User: A glutamate on one helix of this target, a bacterial four helix bundle protein, draws hydrogen bonds from different loops of an antibody Fv. What can mutations do for the interface around it?

Target: MKITRFEDIEAWQEARKLVNMIYDAINGSEKFQRDYRLVNQIQGAAVSSMSNIAEGFSRRSNNEFIQFLFISKSSVAEVQSQLYVALDQNYISKETFEQIFNQAETVSKLDSGFIKYLQSQPNKLNKLNKHKSPNKLNKPKQLKQPK

Starting antibody: VH: DVQLQESGPSLVKPSQTLSLTCSVTGDSFGYLSWSWIRKFPGNRLEYMGYVTVGDNASYNPSLKSRISITRDTSKNQYYLDLNSVTTEDTATYYCANLSINYWGQGTLVTVSA VL: DIVLTQSPATLSVTPGNSVSLSCRASQSVGDFLHWYQQKSHESPRLLIKFANSLQSGIPSRFSGSGSGTDFTLSINSVETEDFGMYFCQQDLVFPNTFGGGTKLEIK

The predicted pose of the binder on its target:
């Protein structure tokens, strides 16, 4: 089983959930909807967290993919910062804030895990996605104790 | 293809730590998250948590103080440690990745004195 | 946690008849609602992903519908191999949660 499409990437799947949660929160609050600047910024950051993973997948090298995953992480942090504004203005409940913030944290953890994986795989050239395009790039525990 | 197999004791005494191993064989990519899920008598399923390749873990809040999920990349193994078990922890334990629909066969763990 | 309530708990059906299984979420999960079948002594088997996307190798008599909070799994012309437990599962909000299940049994 291989990643042959960006939709197979767990970080992308969780970023998609983050995007849905952001849009649902906005659609559920007329006060939020009327804050056009915040809406535009937080939707843009959420979508960027998702789209940068897909763009990184299309790149030729692991090093390029890593760069896009860091951009995805940065976009996730931007979402998290902007959620505090939505909370403080009472656009979203504390329960909604925590749910979305934790989803953002999940995306960040998966991005970090994927970066770490790609860093451990030097010279992983495209052998790779011939089902998509000849120019497409290939992509990216513990011990337990007695008692 | 990826195959998952749980292993560990089938009987654990109350107050001890339940420790299970998930062995991943076949084409493991190392970037997947691996989850633990359990099914209680009476067919209730509970998602316990996951660990990713970066050794980041997330746990169901209901288990947060008792659970540890870790991995050993060199062995392609992932571990569940559940501390201070009671009879209510009796369940079939599965290792899985729900995003790509891989499940182990499950292993029944009974907690009894 | 998002609670998924499945109904009915047990559904008795004569093979050849059609059935619908309900799953209701305590808050919107968008289309992040998935359906599994589990037979005795087996691991869960994914049938439907994202409310209505039939998985490869699953017979076309299975279908899913709904979004938000109300979801339905439909089985057109139930076959004997379809008897067993059916679970809905959401993965929009961590932790992932499962419904209590519907047992489909022969009438």
């Amino acid at each position: 089983m291989k990643i042959t499409r960006f939709e197979d990437i767990e970080a992308w799947q969780e970023a998609r959930k983050l995007v849905n949660m952001i849009y649902d929160a906005i659609n559920g609050s007329e006060k939020f909807q009327r804050d056009y600047r915040l809406v535009n910024q937080i939707q843009g950051a959420a979508v960027s967290s998702m789209s940068n993973i897909a763009e990184g997948f299309s790149r030729r090298s692991n090093n390029e993919f890593i760069q896009f995953l860091f951009i995805s992480k940065s976009s996730v942090a931007e979402v998290q910062s902007q959620l505090y504004v939505a909370l403080d203005q009472n656009y979203i409940s504390k329960e909604t804030f925590e749910q979305i913030f934790n989803q953002a944290e999940t995306v960040s953890k998966l991005d970090s895990g994927f970066i770490k994986y790609l860093q451990s795989q030097p010279n992983k050239l495209n052998k790779l996605n011939k089902h998509k395009s000849p120019n497409k790039l290939n992509k990216p525990k513990q011990l337990k104790q007695p008692k | 293809d990826v195959q998952l197999q749980e292993s560990g004791p089938s009987l654990v005494k109350p107050s001890q730590t339940l420790s299970l191993t998930c062995s991943v064989t076949g084409d493991s990519f190392g970037y997947l998250s691996w989850s633990w899920i359990r099914k209680f008598p009476g067919n209730r399923l509970e998602y316990m948590g996951y660990v990713t390749v970066g050794d980041n873990a997330s746990y169901n809040p209901s288990l947060k103080s008792r659970i540890s999920i870790t991995r050993d990349t060199s062995k392609n193994q992932y571990y569940l440690d559940l501390n201070s078990v009671t009879t209510e922890d009796t369940a079939t334990y599965y290792c899985a990745n729900l995003s790509i629909n891989y499940w182990g066969q499950g292993t029944l763990v009974t907690v009894s004195a | 946690d998002i609670v998924l309530t499945q109904s009915p708990a047990t559904l008795s059906v004569t093979p050849g008849n059609s059935v619908s299984l309900s799953c209701r979420a305590s808050q919107s999960v968008g289309d992040f609602l998935h359906w599994y079948q589990q037979k005795s002594h087996e691991s869960p088997r994914l049938l439907i992903k994202f409310a209505n996307s039939l998985q490869s190798g699953i017979p076309s008599r299975f279908s899913g519908s709904g979004s938000g909070t109300d979801f339905t799994l439909s089985i057109n012309s139930v076959e004997t191999e379809d008897f067993g437990m059916y679970f809905c599962q959401q993965d929009l909000v961590f932790p992932n949660t499962f419904g209590g299940g519907t047992k489909l049994e022969i009438k």

Model: Every structure and outcome here is a computed prediction, untested by experiment. Numbering runs sequentially along each chain; antibody residues are marked heavy or light, and all others are the target's. That glutamate is E10, held by heavy S33 and heavy N97. Each mutant is built on and compared with the incumbent, the best design so far.

User: Would heavy F29->Y with heavy S58->Y be preferred over the starting design?

Model: No, the start is predicted to bind far better. Heavy F29 rests against M1 and heavy S58 hydrogen-bonds to K109, but the mutant has no reliable placement on the target, so neither tyrosine can be singled out.

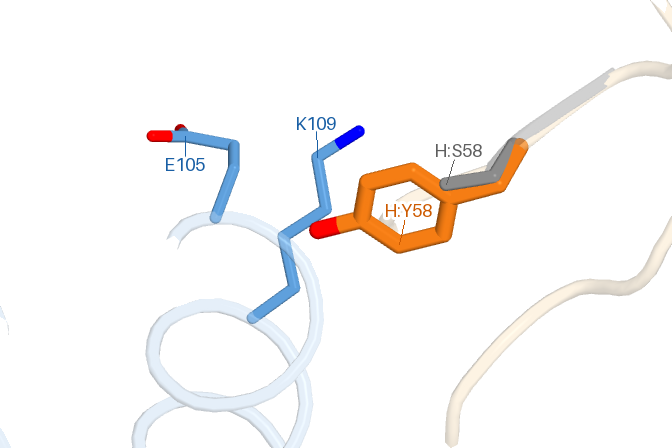
Heavy S58->Y overlaid on the earlier pose near E105 and K109, with the old side chain gray, the new one orange and target residues blue. Only one of the repeated predictions is pictured each time, with dashes for its possible hydrogen bonds; some don't hold up in repeat predictions, and the text doesn't count them.

User: Would heavy D27->Y outcompete the incumbent?

Model: No, it is expected to lose by a wide margin. The aspartate only grazes K2, yet with tyrosine no dependable pose emerges. So faint a contact does not explain the loss.

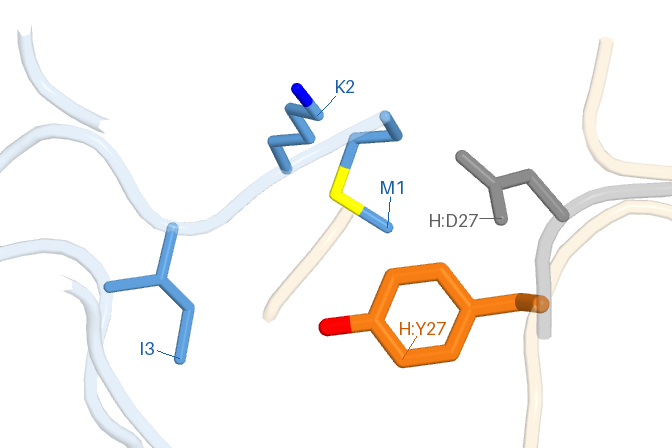
Heavy D27->Y overlaid on the earlier pose beside M1, K2 and I3.

User: What do heavy V53->I and light V93->I do to binding?

Model: They enhance predicted binding, and this mutant becomes the incumbent. Heavy I53 still lies against G113 and Y117, and light I93 against Q99. An extra carbon may fill each contact more snugly, though either mutation could be responsible.

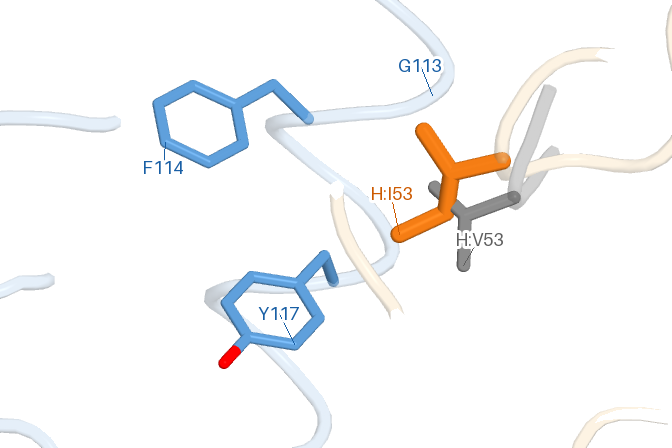
Heavy V53->I with G113, F114 and Y117.

User: How does heavy I53->V with heavy G54->V alter recognition?

Model: Modelled recognition worsens sharply. Heavy V53 keeps G113 but loses Y117. Heavy G54 merely brushes G113 and K116, whereas its replacement presses on S112, and the antibody shifts. Since the starting design accommodates heavy V53, crowding at heavy 54 is the likelier cause.

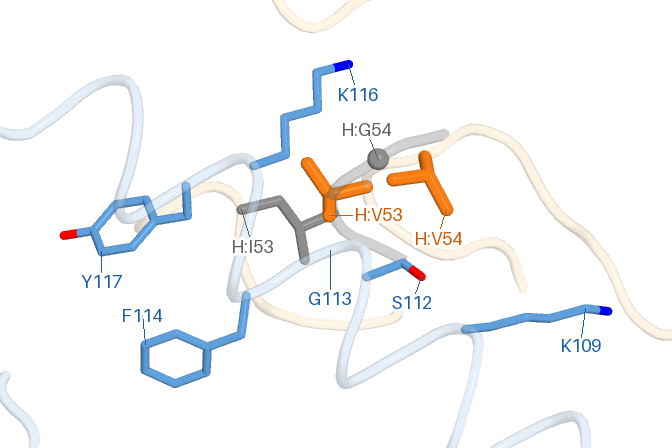
Heavy I53->V and heavy G54->V near S112, G113, K116 and Y117.

User: Would light F32->L be preferred?

Model: No, the incumbent is predicted to bind much better. The phenylalanine lies against K17 and N20, while the leucine mutant finds no convincing pose. A broad, flat ring probably covers these side chains in a way that leucine cannot.

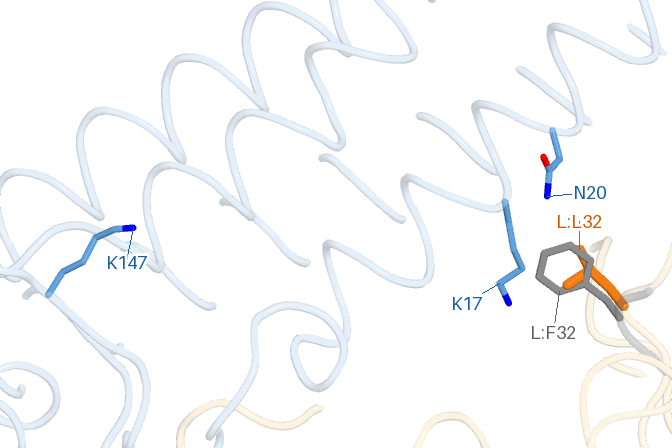
Light F32->L beside K17 and N20.

User: Would heavy N56->V with heavy S99->D outcompete the incumbent?

Model: No, it is expected to lose badly. Heavy 56 touches K109 either way. Heavy 99 gives up its hydrogen bond to Q13 and forms a salt bridge with K17, but its negative charge now sits near E10 and E14. The pose moves, and heavy I53 loses Y117. Repulsion is a plausible cause, though the valine may contribute.

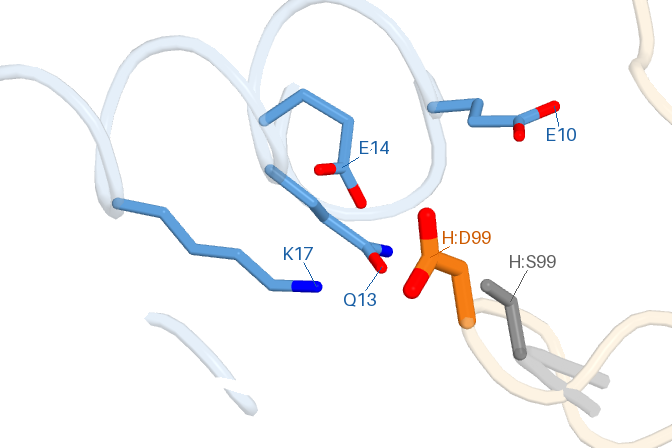
Heavy S99->D among E10, Q13, E14 and K17.

User: What does heavy S99->R do on its own?

Model: It enhances predicted binding and is carried forward. In an adjusted pose, arginine keeps the hydrogen bond to Q13 and adds salt bridges to E10 and E14. Pairing a long, positive side chain with these glutamates apparently outweighs the like charge of nearby K17.

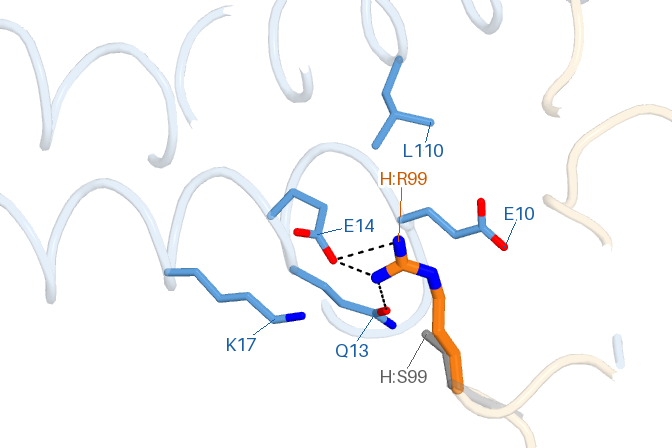
Heavy S99->R among E10, Q13, E14 and K17.

User: How does heavy T52->R with light L92->I alter recognition?

Model: Modelled recognition worsens. Heavy R52 retains the threonine's contact with L110 and adds salt bridges to E10 and E14 as the pose shifts. Light 92 still touches K17 and M21. Heavy R99 already serves those glutamates in the incumbent, so another arginine may be surplus, although the isoleucine could also be at fault.

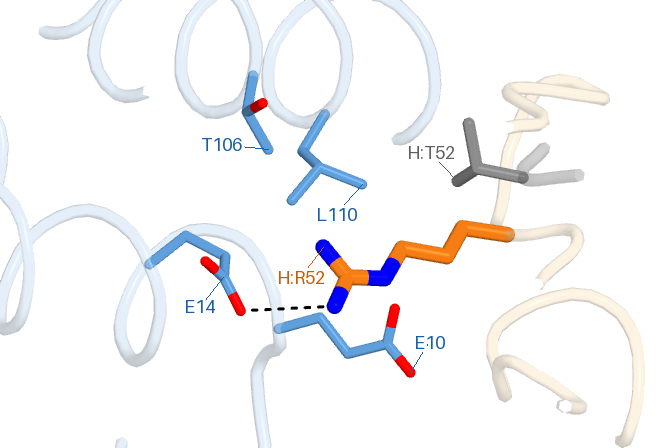
Heavy T52->R with E10, E14 and L110.

User: Would heavy S33->T be preferred?

Model: No, neither is predicted to bind better, so serine stays. Threonine preserves the backbone and side-chain hydrogen bonds to E10 and adds some packing. As the pose shifts, heavy A57 and heavy S58 gain hydrogen bonds to K109, while heavy R99 loses its bond to Q13. Keeping the hydroxyl seems to make the swap tolerable.

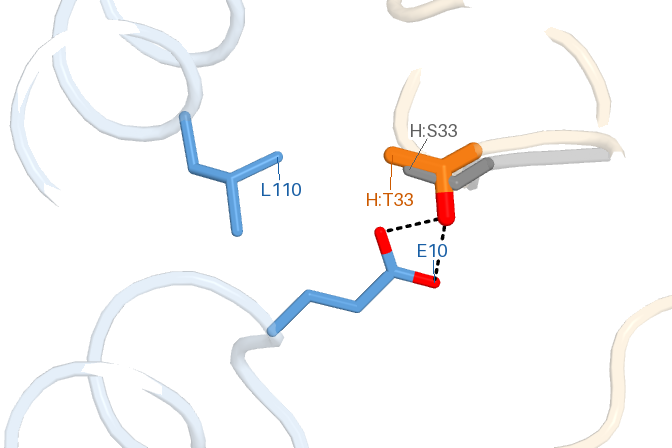
Heavy S33->T beside E10 and L110.

User: Would heavy S33->H with heavy R99->S outcompete the incumbent?

Model: No, it is expected to fall far behind, with no trustworthy pose. The hydroxyl that bonds to E10 and the arginine that pairs with E10 and E14 disappear together. Earlier designs dock with heavy S99, which suggests that histidine fits poorly.

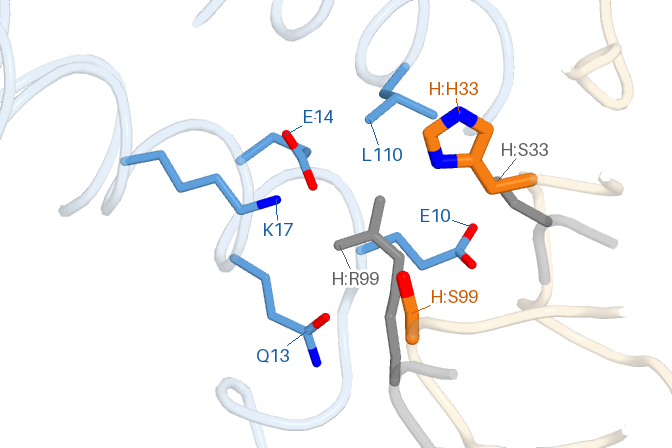
Heavy R99->S and heavy S33->H near E10, Q13, E14 and K17.

User: What do heavy Y31->W and heavy R99->T do to binding?

Model: They severely impair predicted binding. Tryptophan keeps the tyrosine's packing on I3, F114 and Y117 but loses its hydrogen bond to the M1 backbone. Threonine touches E10 and Q13 without the arginine's salt bridges. The missing charge probably matters, though its share is uncertain.

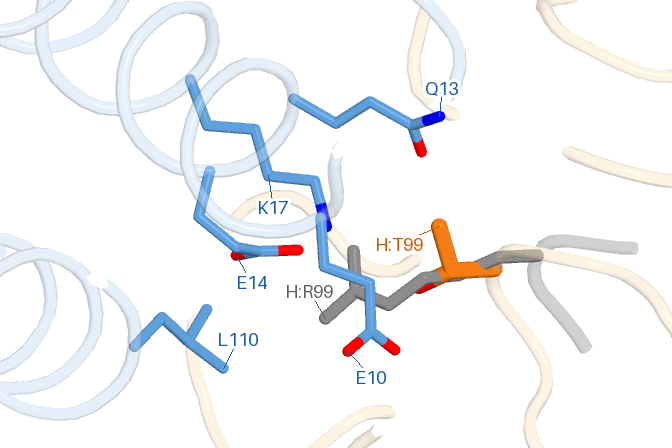
Heavy R99->T among E10, Q13, E14 and K17.

User: How does heavy G54->T with heavy R99->N alter recognition?

Model: Modelled recognition becomes much worse. Asparagine hydrogen-bonds to E10 and E14 but cannot balance their charge. Heavy T54 meets S112, as valine does there, the pose shifts, and heavy T52 loses L110. Both crowding and lost charge could contribute.

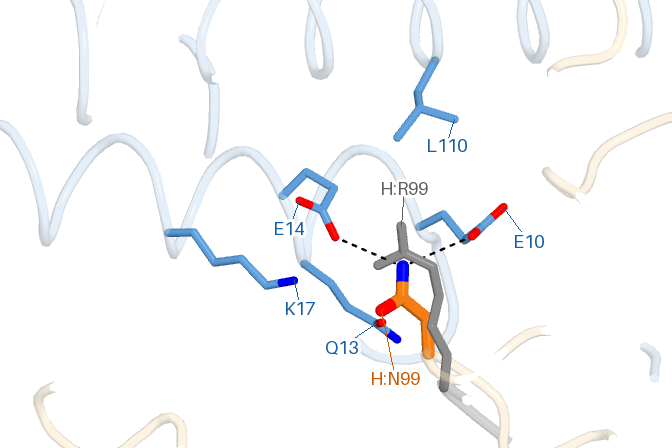
Heavy R99->N among E10, Q13, E14 and K17.

User: Would heavy Y31->I with light G30->I be preferred?

Model: Yes, it is predicted to bind better and becomes the incumbent. Light I30 reaches N20 and D24, where glycine has no lasting contact. Heavy I31 abandons the tyrosine's contacts with M1, I3, F114 and Y117 and only skims E10. In the new pose, however, heavy F29 settles on Y117, while heavy L32 packs against L110 and bonds to E10 through its backbone. The gain could come from the new light contact, the repacked heavy loop, or both.

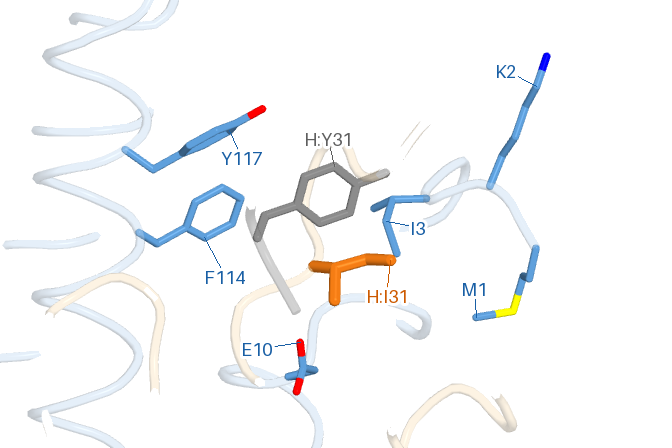
Heavy Y31->I with M1, I3, E10, F114 and Y117.

User: Would heavy N56->F with heavy S58->L outcompete the incumbent?

Model: Probably not; they look evenly matched in the prediction, and the incumbent stays. Heavy 56 leans on K109 before and after, and heavy 58 makes no steady contact in either form. Added hydrophobic bulk seems to find nothing more to grip here.

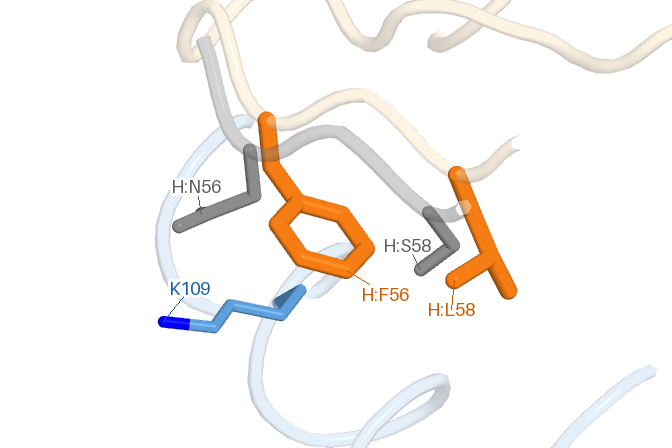
Heavy N56->F and heavy S58->L near K109.

User: What does heavy S33->I do to binding?

Model: It greatly impairs predicted binding. Isoleucine keeps the backbone bond to E10 and packs on E10 and L110, but the side-chain hydrogen bond is gone. The pose shifts, heavy R99 loses its salt bridge to E10, and light I30 leaves D24. Since threonine is tolerated, the missing hydroxyl or the greater bulk is a likelier cause than branching.

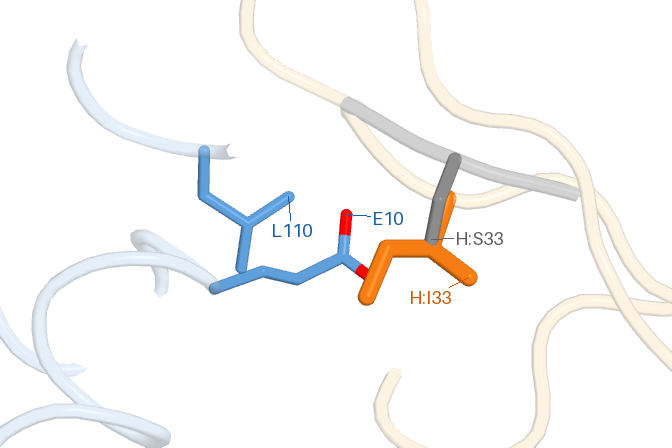
Heavy S33->I beside E10 and L110.

User: Which design comes out best overall?

Model: The one carrying heavy Y31->I, heavy V53->I, heavy S99->R, light G30->I and light V93->I. It has a confidently modelled interface and is predicted to bind far better than the start.

Final antibody: VH: DVQLQESGPSLVKPSQTLSLTCSVTGDSFGILSWSWIRKFPGNRLEYMGYVTIGDNASYNPSLKSRISITRDTSKNQYYLDLNSVTTEDTATYYCANLRINYWGQGTLVTVSA VL: DIVLTQSPATLSVTPGNSVSLSCRASQSVIDFLHWYQQKSHESPRLLIKFANSLQSGIPSRFSGSGSGTDFTLSINSVETEDFGMYFCQQDLIFPNTFGGGTKLEIK

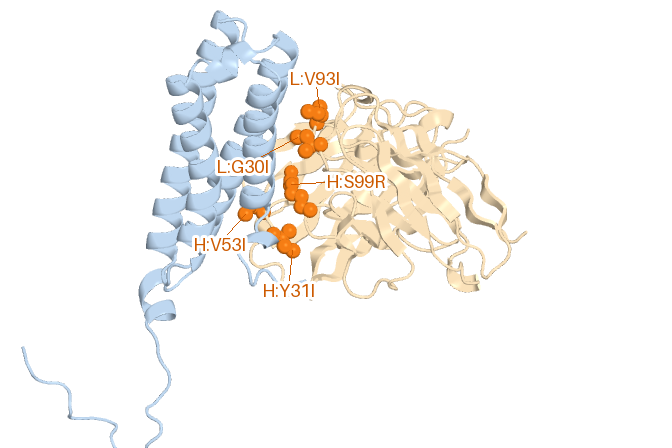
The whole final complex, with the target pale blue, the antibody pale orange and side chains that differ from the start as orange spheres.

User: So what does this target want from a binder?

Model: The predictions favor a polar center built around E10: a small hydroxyl side chain at heavy 33, hydrogen bonds from heavy N97 and the heavy L32 backbone, and an arginine at heavy 99 that pairs with both E10 and E14.

Around it they favor hydrophobic cover. Heavy F29, heavy L32 and heavy I53 share the surface formed by L110, G113, F114 and Y117. On the light chain, an aromatic ring at 32 covers K17 and N20, and light D91 pairs with K17. Aliphatic side chains at light 30, light 92 and light 93 meet N20 and D24, M21, and Q99, respectively.

They disfavor a bulky side chain without a hydroxyl at heavy 33, leucine at light 32 and tyrosine at heavy 27. Less certainly, because these mutations come in pairs, they argue against an acidic or neutral residue at heavy 99, another arginine at heavy 52, and a branched side chain replacing the glycine at heavy 54.